Engineer: The target is a thioredoxin family protein from Deinococcus: MPVTRLEICTEHLSIEVREALLDAVWNALRISPGMVTADGNVELALAQCDPDIRPEDAPLVRVDGQEFRNVTPERLVTLMKRWSR

The starting binder is an antibody Fv: VH: EVQLVESGGGLVQPGGSLRLSCAASGFIFTYKAMNWVRQAPGKGLEWVGEIITLGNDYTTHYAESVKGRFTISRDDSKNSLYLQMNSLKTEDTAVYYCARLAIGYVGGSYGRYLMDPWGQGTTVTVSS VL: DIVMTQTPLSLSVTPGQPASISCKSSQSLLRGENKNVLNWVLQKPGQSPQRLIYEASKRASGVPDRFSGSGSGTDFTLKISRVEAEDVGVYYCMQLTQPPTFGQGTKLEIK

Here is the predicted structure of the unmutated complex.
């Protein structure tokens, strides 16, 4: 089955914001970077994505390459609900 | 300094109620899932339940042994976690710890979740 | 719920000798390449639990290098290369899926 790739881009993130985003994923899916959910459907990545990402567009998140800008921890939770049942 | 301090323990009769509190400091409480874990005298650790963040509508989960009797809540404005215990039984006698779900780091690596810190615990005794 | 089974439940060790504790889970804790949602926790006498090992093999900050964790999937081991008096306490493995569960604990004592 195809794996949904959830990617959190690190550009312009303070450690506090980065942890809040990682915590949102852990609380929803019980995975951290480099992990795949137990059912094999979702993979989480945390990486530098593009050196040209602007500070005003962070936090930037990609879902199977589709970009979402200004993703707060709350928005990330909502985003994950649209792709997980 | 990250701290968790439990309070509200005491002696209560079977069938009674008690409310525990956990005061948190030194971290952004609103972003962290919080847990209750208990330890009966001379026994091992037993997870009691968790409460997630506002972004997950404060979803709670409970161990089967306490479902329907215990309610976990939080007040993010007061950095406080609560455990309401109703219909208490003698087997609920334990030290109750609160614990934060946190990320541990080794060499800047992410993805190492653990319960840290743990509070010092508050003792609940359910006895006639 | 994932059942965690520890062996032995009690261990008495001469100071300076090694110790080994086994933890087995009823389901795989592996989440991707070498990523296991398995922790070890130490409770010293009269104290609250404290972190020891996370992700099966990574020492938490401040943990001496005589502690090491290994294993993957369903079989995990905690080793202490040379037991010291300060290592006395109860060691728990725990898994962090939903719901979190603990092993029964292994009490380490000094002979």
């Amino acid at each position: 089955m195809p794996v949904t790739r959830l990617e959190i881009c690190t550009e312009h993130l303070s450690i506090e914001v980065r942890e809040a985003l990682l915590d949102a994923v852990w609380n929803a899916l019980r995975i951290s970077p480099g992990m795949v959910t137990a059912d094999g459907n979702v993979e989480l990545a945390l990486a530098q994505c593009d050196p040209d990402i602007r500070p005003e567009d962070a936090p930037l998140v990609r879902v199977d390459g589709q970009e979402f800008r200004n993703v707060t921890p709350e928005r990330l939770v909502t985003l994950m609900k649209r792709w997980s049942r | 300094e990250v701290q968790l301090v439990e309070s509200g323990g005491g002696l209560v009769q079977p069938g009674g109620s008690l409310r525990l509190s956990c005061a948190a400091s030194g971290f952004i409480f609103t972003y962290k899932a919080m847990n209750w874990v208990r330890q009966a005298p001379g026994k091992g650790l037993e997870w009691v339940g968790e409460i997630i963040t506002l972004g997950n509508d404060y979803t709670t989960h409970y161990a089967e042994s306490v479902k329907g009797r215990f309610t976990i809540s939080r007040d993010d404005s007061k950095n406080s976690l609560y455990l309401q215990m109703n219909s208490l039984k003698t087997e609920d006698t334990a030290v109750y710890y609160c614990a934060r779900l946190a990320i541990g780091y080794v060499g800047g690596s992410y993805g190492r979740y653990l319960m840290d810190p743990w509070g010092q615990g508050t003792t609940v005794t359910v006895s006639s | 719920d994932i059942v965690m089974t520890q062996t032995p439940l009690s261990l008495s060790v001469t100071p300076g000798q090694p110790a080994s504790i086994s933890c087995k889970s009823s389901q795989s804790l592996l989440r991707g390449e070498n990523k296991n949602v398995l922790n070890w926790v130490l409770q010293k006498p009269g104290q609250s639990p404290q972190r020891l090992i996370y992700e099966a093999s990574k020492r938490a900050s401040g943990v001496p290098d005589r502690f090491s964790g290994s294993g993957s999937g369903t079989d995990f081991t905690l080793k202490i290369s040379r037991v010291e008096a300060e290592d006395v306490g109860v060691y728990y493995c725990m898994q962090l899926t939903q719901p979190p569960t603990f092993g029964q604990g292994t009490k380490l004592e000094i002979k």

Where do they meet?

Analyst: Binder residues are marked HC for heavy chain or LC for light chain, numbered sequentially along each. The HC loops cover a target helix bearing Glu19, Asp23, Trp26 and Asn27. The LC shares Trp26 and covers the following target loop around Met35. All structures and binding outcomes here are computed predictions, with no experiment behind them.

Engineer: Taking this as our first template, what does HC A33Q do?

Analyst: HC Ala33, in CDR-H1, grazes target Asn27. The substitution is predicted to be deleterious. The mutant has no reliable pose, but glutamine may be too long for this space.

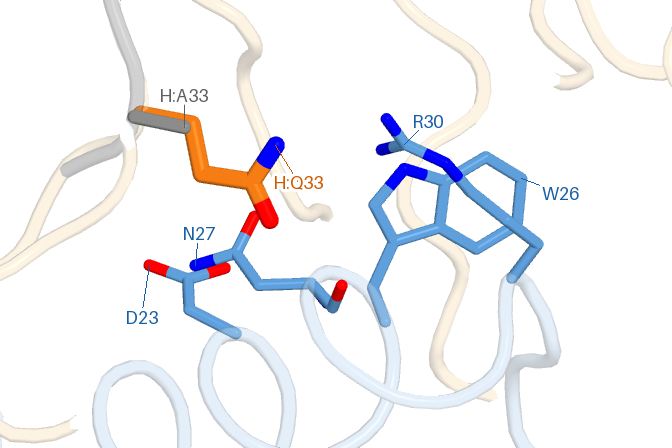
HC A33Q is overlaid on the template's pose near target Asp23, Trp26, Asn27 and Arg30, with the old side chain gray, the new orange and the target blue. Only one of the repeated predictions is pictured each time, with dashes for its possible hydrogen bonds; a bond that most other predictions lack is treated as absent in the text.

Engineer: What about HC Y113V/LC G32D?

Analyst: HC Tyr113, in CDR-H3, hydrogen-bonds to target Leu22 and Asp23 and lies against Trp26 and Ser32. LC Gly32 brushes target Gly34 and Val36. The pair is expected to reduce affinity, and no dependable pose emerges. Valine may leave a cavity, though either substitution could be responsible.

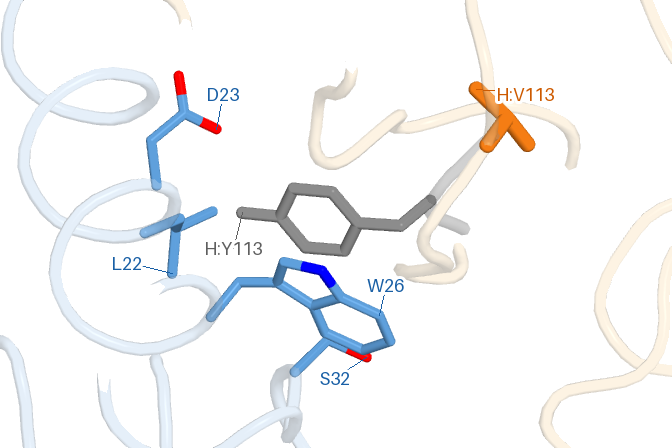
HC Y113V is overlaid on the template's pose beside target Leu22, Asp23, Trp26 and Ser32.

Engineer: And HC L101I/LC T97A?

Analyst: HC Leu101, in CDR-H3, rests on target Trp26, while LC Thr97, in CDR-L3, skims Arg30. This mutant is predicted to be strongly beneficial and becomes the template. Both contacts persist, and target Asn27 gains a backbone hydrogen bond from HC Tyr31 and packing from HC Asn56. The interface may settle differently, but neither substitution can be credited alone.

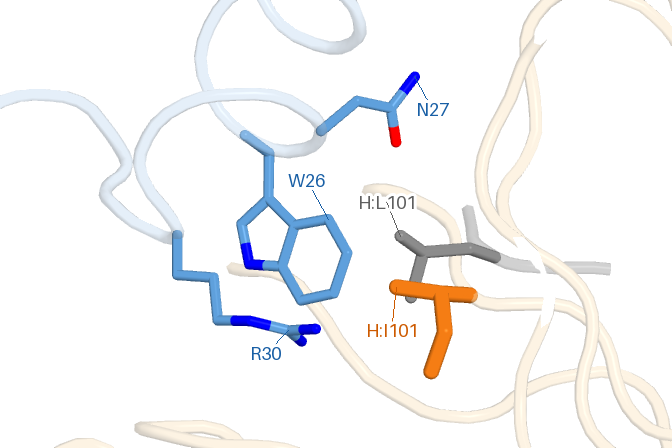
HC L101I is shown with target Trp26, Asn27 and Arg30.

Engineer: How does HC A102E fare?

Analyst: HC Ala102, in CDR-H3, makes no lasting target contact. Glutamate is expected to reduce affinity sharply. The pose is uncertain, but repulsion from nearby target Glu19 and Asp23 is plausible.

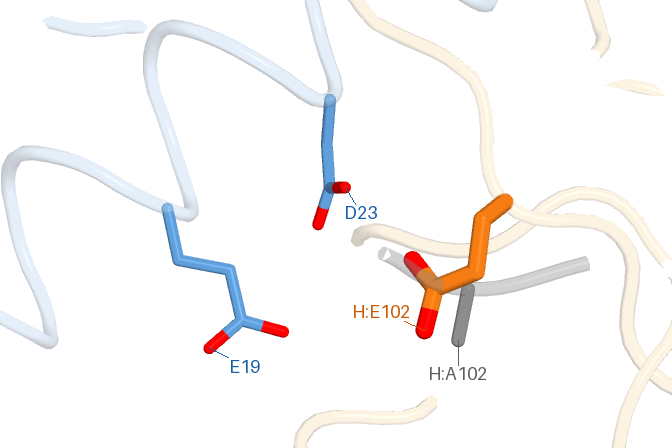
HC A102E is overlaid on the template's pose near target Glu19 and Asp23.

Engineer: What happens with HC G55Y?

Analyst: The backbone of HC Gly55, in CDR-H2, hydrogen-bonds to target Lys81. The change is predicted to be neutral, so the template stays. Tyrosine trades that bond for packing against target Pro73 and Glu74, while HC Tyr110 gains target Pro33 and HC Asn56 loses Asn27. The gains and losses probably cancel.

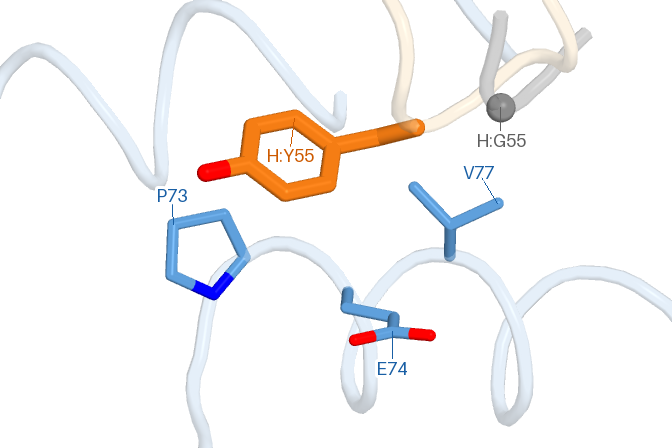
HC G55Y is shown with target Pro73, Glu74 and Val77.

Engineer: And HC Y31W/I52A?

Analyst: HC Tyr31, in CDR-H1, touches target Ala20 and bonds through its backbone to Asn27, which HC Ile52 also contacts. The prediction is strongly deleterious, with no trustworthy pose. Tryptophan may crowd the helix, alanine may remove support for target Asn27, or both.

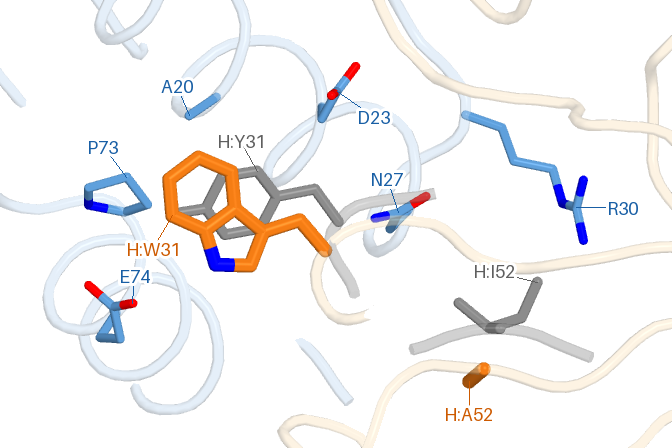
HC Y31W/I52A is overlaid on the template's pose near target Ala20, Asp23, Asn27, Arg30, Pro73 and Glu74.

Engineer: What does HC N56S do?

Analyst: HC Asn56, in CDR-H2, sits against target Asn27. Serine is expected to reduce affinity. It only grazes target Val77, and LC Arg31 loses a backbone hydrogen bond to target Val36. That distant loss suggests a shifted pose, though the local contacts offer no clear explanation.

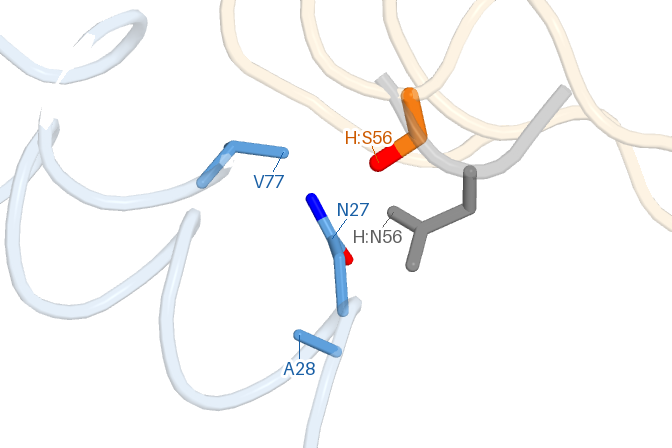
HC N56S is shown with target Asn27, Ala28 and Val77.

Engineer: How about HC K32P?

Analyst: HC Lys32, in CDR-H1, forms a salt bridge with target Asp23. Proline is predicted to be neutral and is not kept. It lightly touches target Asp23 and Asn27, and HC Tyr113 loses its hydrogen bonds. New contacts may compensate: the HC Ala33 backbone bonds to target Asn27, while HC Tyr31 and HC Tyr110 reach target Asp23 and Pro33, respectively.

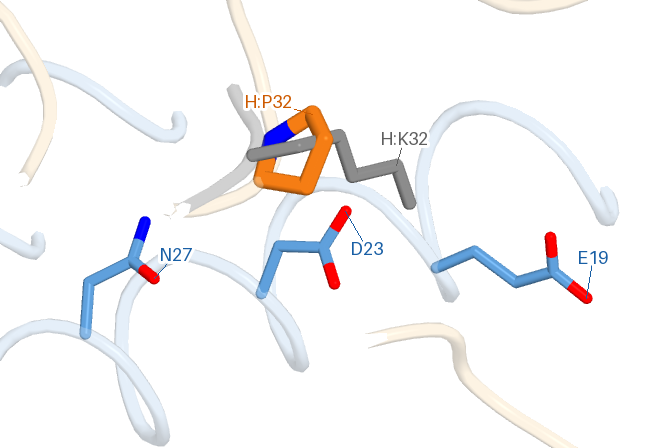
HC K32P is shown with target Glu19, Asp23 and Asn27.

Engineer: And LC R31L?

Analyst: LC Arg31, in CDR-L1, lies along target Met35, Val36 and Ala38, pairing backbones with Val36. Leucine is expected to reduce affinity greatly. The mutant cannot be placed confidently, but a shorter, branched side chain may follow this loop poorly.

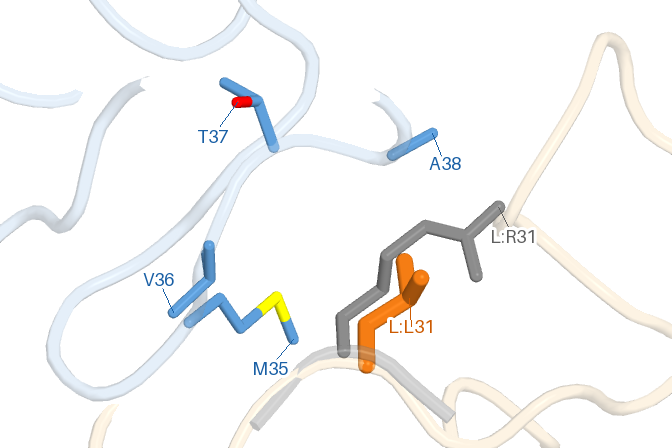
LC R31L is shown with target Met35, Val36, Thr37 and Ala38.

Engineer: What comes of HC N56P/Y105I?

Analyst: HC Asn56 contacts target Asn27, and HC Tyr105, in CDR-H3, brushes Ile15 and Glu19. Together the substitutions are expected to enhance affinity greatly, giving a new template. Neither new residue keeps a steady target contact, but HC Tyr31 gains packing against target Asp23 and Pro73 and a hydrogen bond to Glu74. The benefit seems indirect, perhaps through loop shape, and cannot be assigned to either substitution.

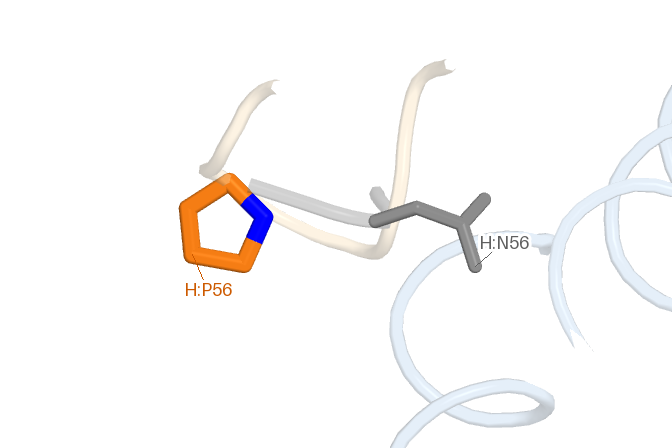
HC N56P is shown with the old binder overlaid on the new pose and no target residue close enough to draw.

Engineer: What about HC Y31W/I101T?

Analyst: HC Tyr31 now engages target Ala20, Asp23, Asn27, Pro73 and Glu74, and HC Ile101 meets Trp26. This mutant is predicted to be strongly deleterious and lacks a reliable pose. Tryptophan has no hydroxyl to offer target Glu74, and threonine gives Trp26 less hydrophobic surface. Either could matter, since neither mutant containing HC Y31W isolates it.

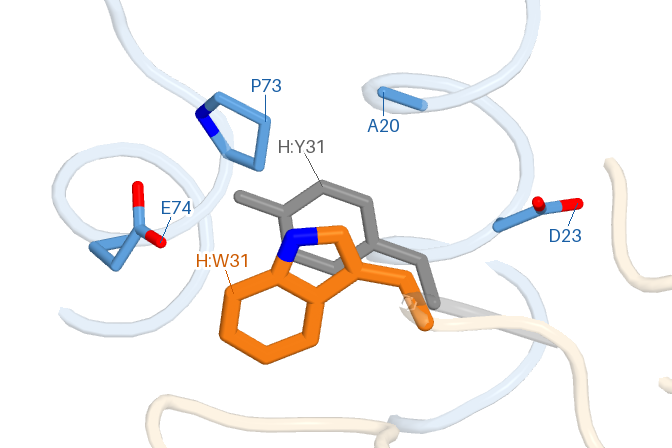
HC Y31W is overlaid on the template's pose near target Ala20, Asp23, Pro73 and Glu74.

Engineer: And HC R112G?

Analyst: HC Arg112, in CDR-H3, just reaches target Ser32. Glycine is predicted to be beneficial and joins the template. It skims target Ser32 and Met35, while HC Tyr31 loses its contact with target Asp23. The contacts do not explain the gain, though less bulk or a freer backbone may help the loop fit.

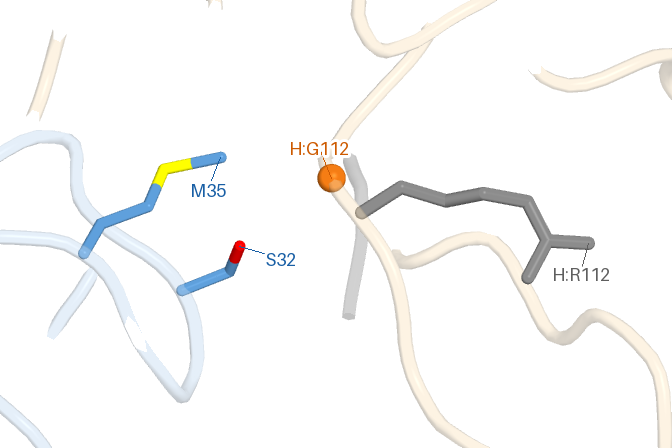
HC R112G is shown with target Ser32 and Met35.

Engineer: How does LC K35W/A97W compare?

Analyst: LC Lys35, in CDR-L1, rests against target Gly34 and Met35, and LC Ala97 grazes Arg30. The pair is expected to reduce affinity. LC Trp35 keeps that packing and bonds to the target Gly34 backbone, LC Trp97 reaches target Ala38, and the LC Leu96 backbone bonds to target Arg30. However, LC Arg31 loses its bond to target Val36, and LC Val37 and LC Glu55 lose Met35. The added bulk may displace more useful contacts.

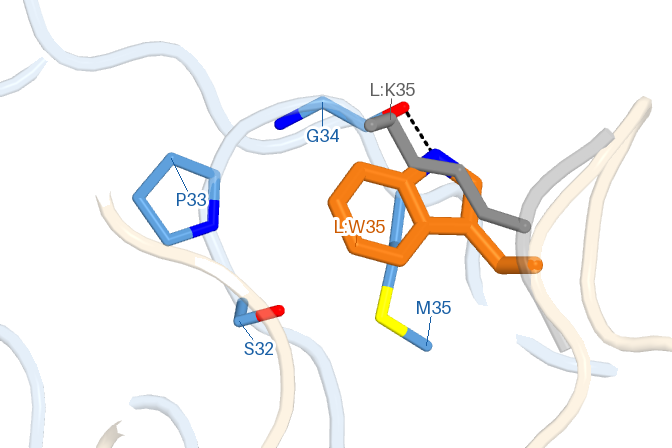
LC K35W is shown with target Ser32, Pro33, Gly34 and Met35.

Engineer: What does HC Y113F do?

Analyst: HC Tyr113 bonds to target Asp23 and the backbones of Leu22 and Asp23, and packs against Asp23, Trp26 and Ser32. Removing its hydroxyl is predicted to be neutral, leaving the template unchanged. Phenylalanine retains only target Trp26 and Ser32. HC Ile103 gains target Leu22, and HC Lys32 loses its salt bridge to Glu19. Filling this space may matter more than the hydrogen bonds.

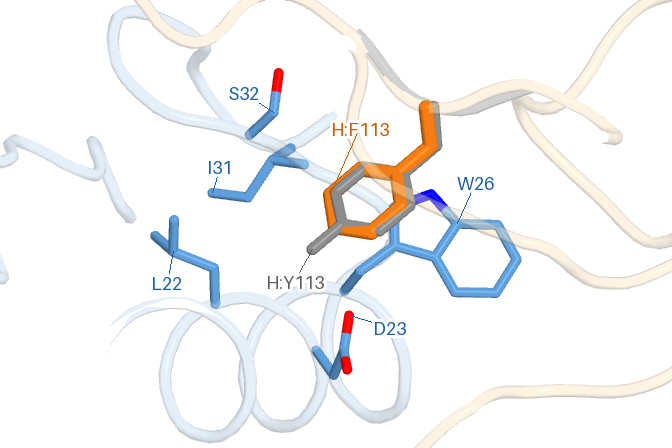
HC Y113F is shown with target Leu22, Asp23, Trp26, Ile31 and Ser32.

Engineer: And HC Y113R/LC P99E?

Analyst: HC Tyr113 starts with those same contacts, and LC Pro99, in CDR-L3, brushes target Arg30. The prediction is again neutral, and the template stands. Arginine bonds to the target Leu22 backbone, lies against Trp26 and forms a salt bridge with Asp23, while LC Glu99 only skims target Arg30. Target Glu19 loses HC Lys32 but gains a bond from HC Tyr110. A long cationic side chain can apparently replace the ring, at least in this pairing.

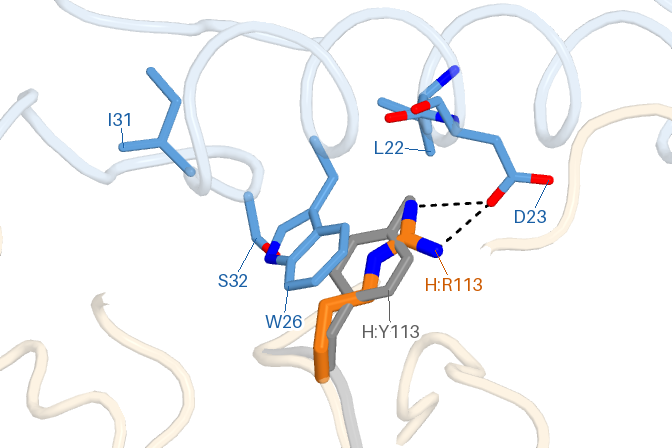
HC Y113R is shown with target Leu22, Asp23, Trp26, Ile31 and Ser32.

Engineer: What about HC I101V/LC Q98F?

Analyst: HC Ile101 contacts target Trp26, and LC Gln98, in CDR-L3, lightly touches Arg30. This mutant is predicted to be neutral and is not carried forward. Valine still meets target Trp26, and phenylalanine packs against Arg30. Both may be tolerated, or their effects may offset each other.

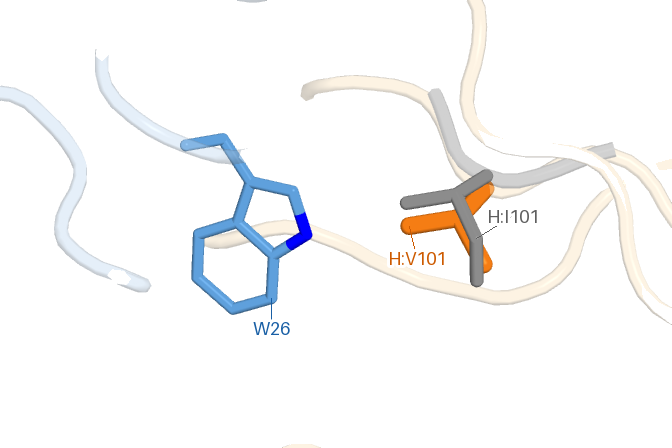
HC I101V is shown with target Trp26.

Engineer: Which design ranks best overall?

Analyst: It carries HC N56P/L101I/Y105I/R112G and LC T97A. Its interface is confidently modelled, and the substitutions together are expected to enhance affinity greatly over the start: VH: EVQLVESGGGLVQPGGSLRLSCAASGFIFTYKAMNWVRQAPGKGLEWVGEIITLGPDYTTHYAESVKGRFTISRDDSKNSLYLQMNSLKTEDTAVYYCARIAIGIVGGSYGGYLMDPWGQGTTVTVSS VL: DIVMTQTPLSLSVTPGQPASISCKSSQSLLRGENKNVLNWVLQKPGQSPQRLIYEASKRASGVPDRFSGSGSGTDFTLKISRVEAEDVGVYYCMQLAQPPTFGQGTKLEIK

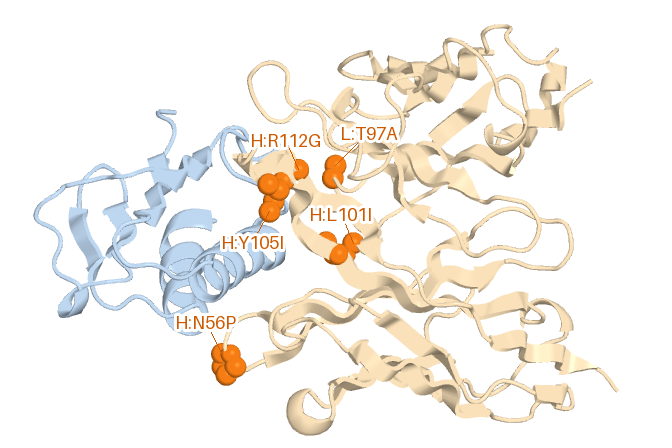
The whole final complex is shown with the target pale blue, the binder pale orange and side chains that differ from the start as orange spheres.

Engineer: So what does this target want from a binder?

Analyst: The predictions favor hydrophobic cover for target Trp26, with isoleucine or perhaps valine at HC 101, and a large side chain at HC 113: tyrosine, phenylalanine or possibly arginine. They favor HC Tyr31 spanning target Ala20, Pro73 and Glu74, with HC Ile52, HC Leu54 and backbone hydrogen bonds surrounding target Asn27. In the best model, HC Tyr110 covers target Arg18 and Leu22, HC Glu50 pairs with target Arg30, and HC Lys32 meets the helix's acidic residues, although that lysine appears replaceable.

Along the target's Met35 loop, they favor LC Arg31 with its backbone bond to target Val36, supported by LC Lys35, LC Val37 and LC Glu55, and glycine at HC 112. They disfavor glutamate at HC 102, glutamine at HC 33, serine at HC 56 and leucine at LC 31. Tryptophans at HC 31, LC 35 and LC 97 and valine at HC 113 also look risky, though that evidence comes only from paired substitutions.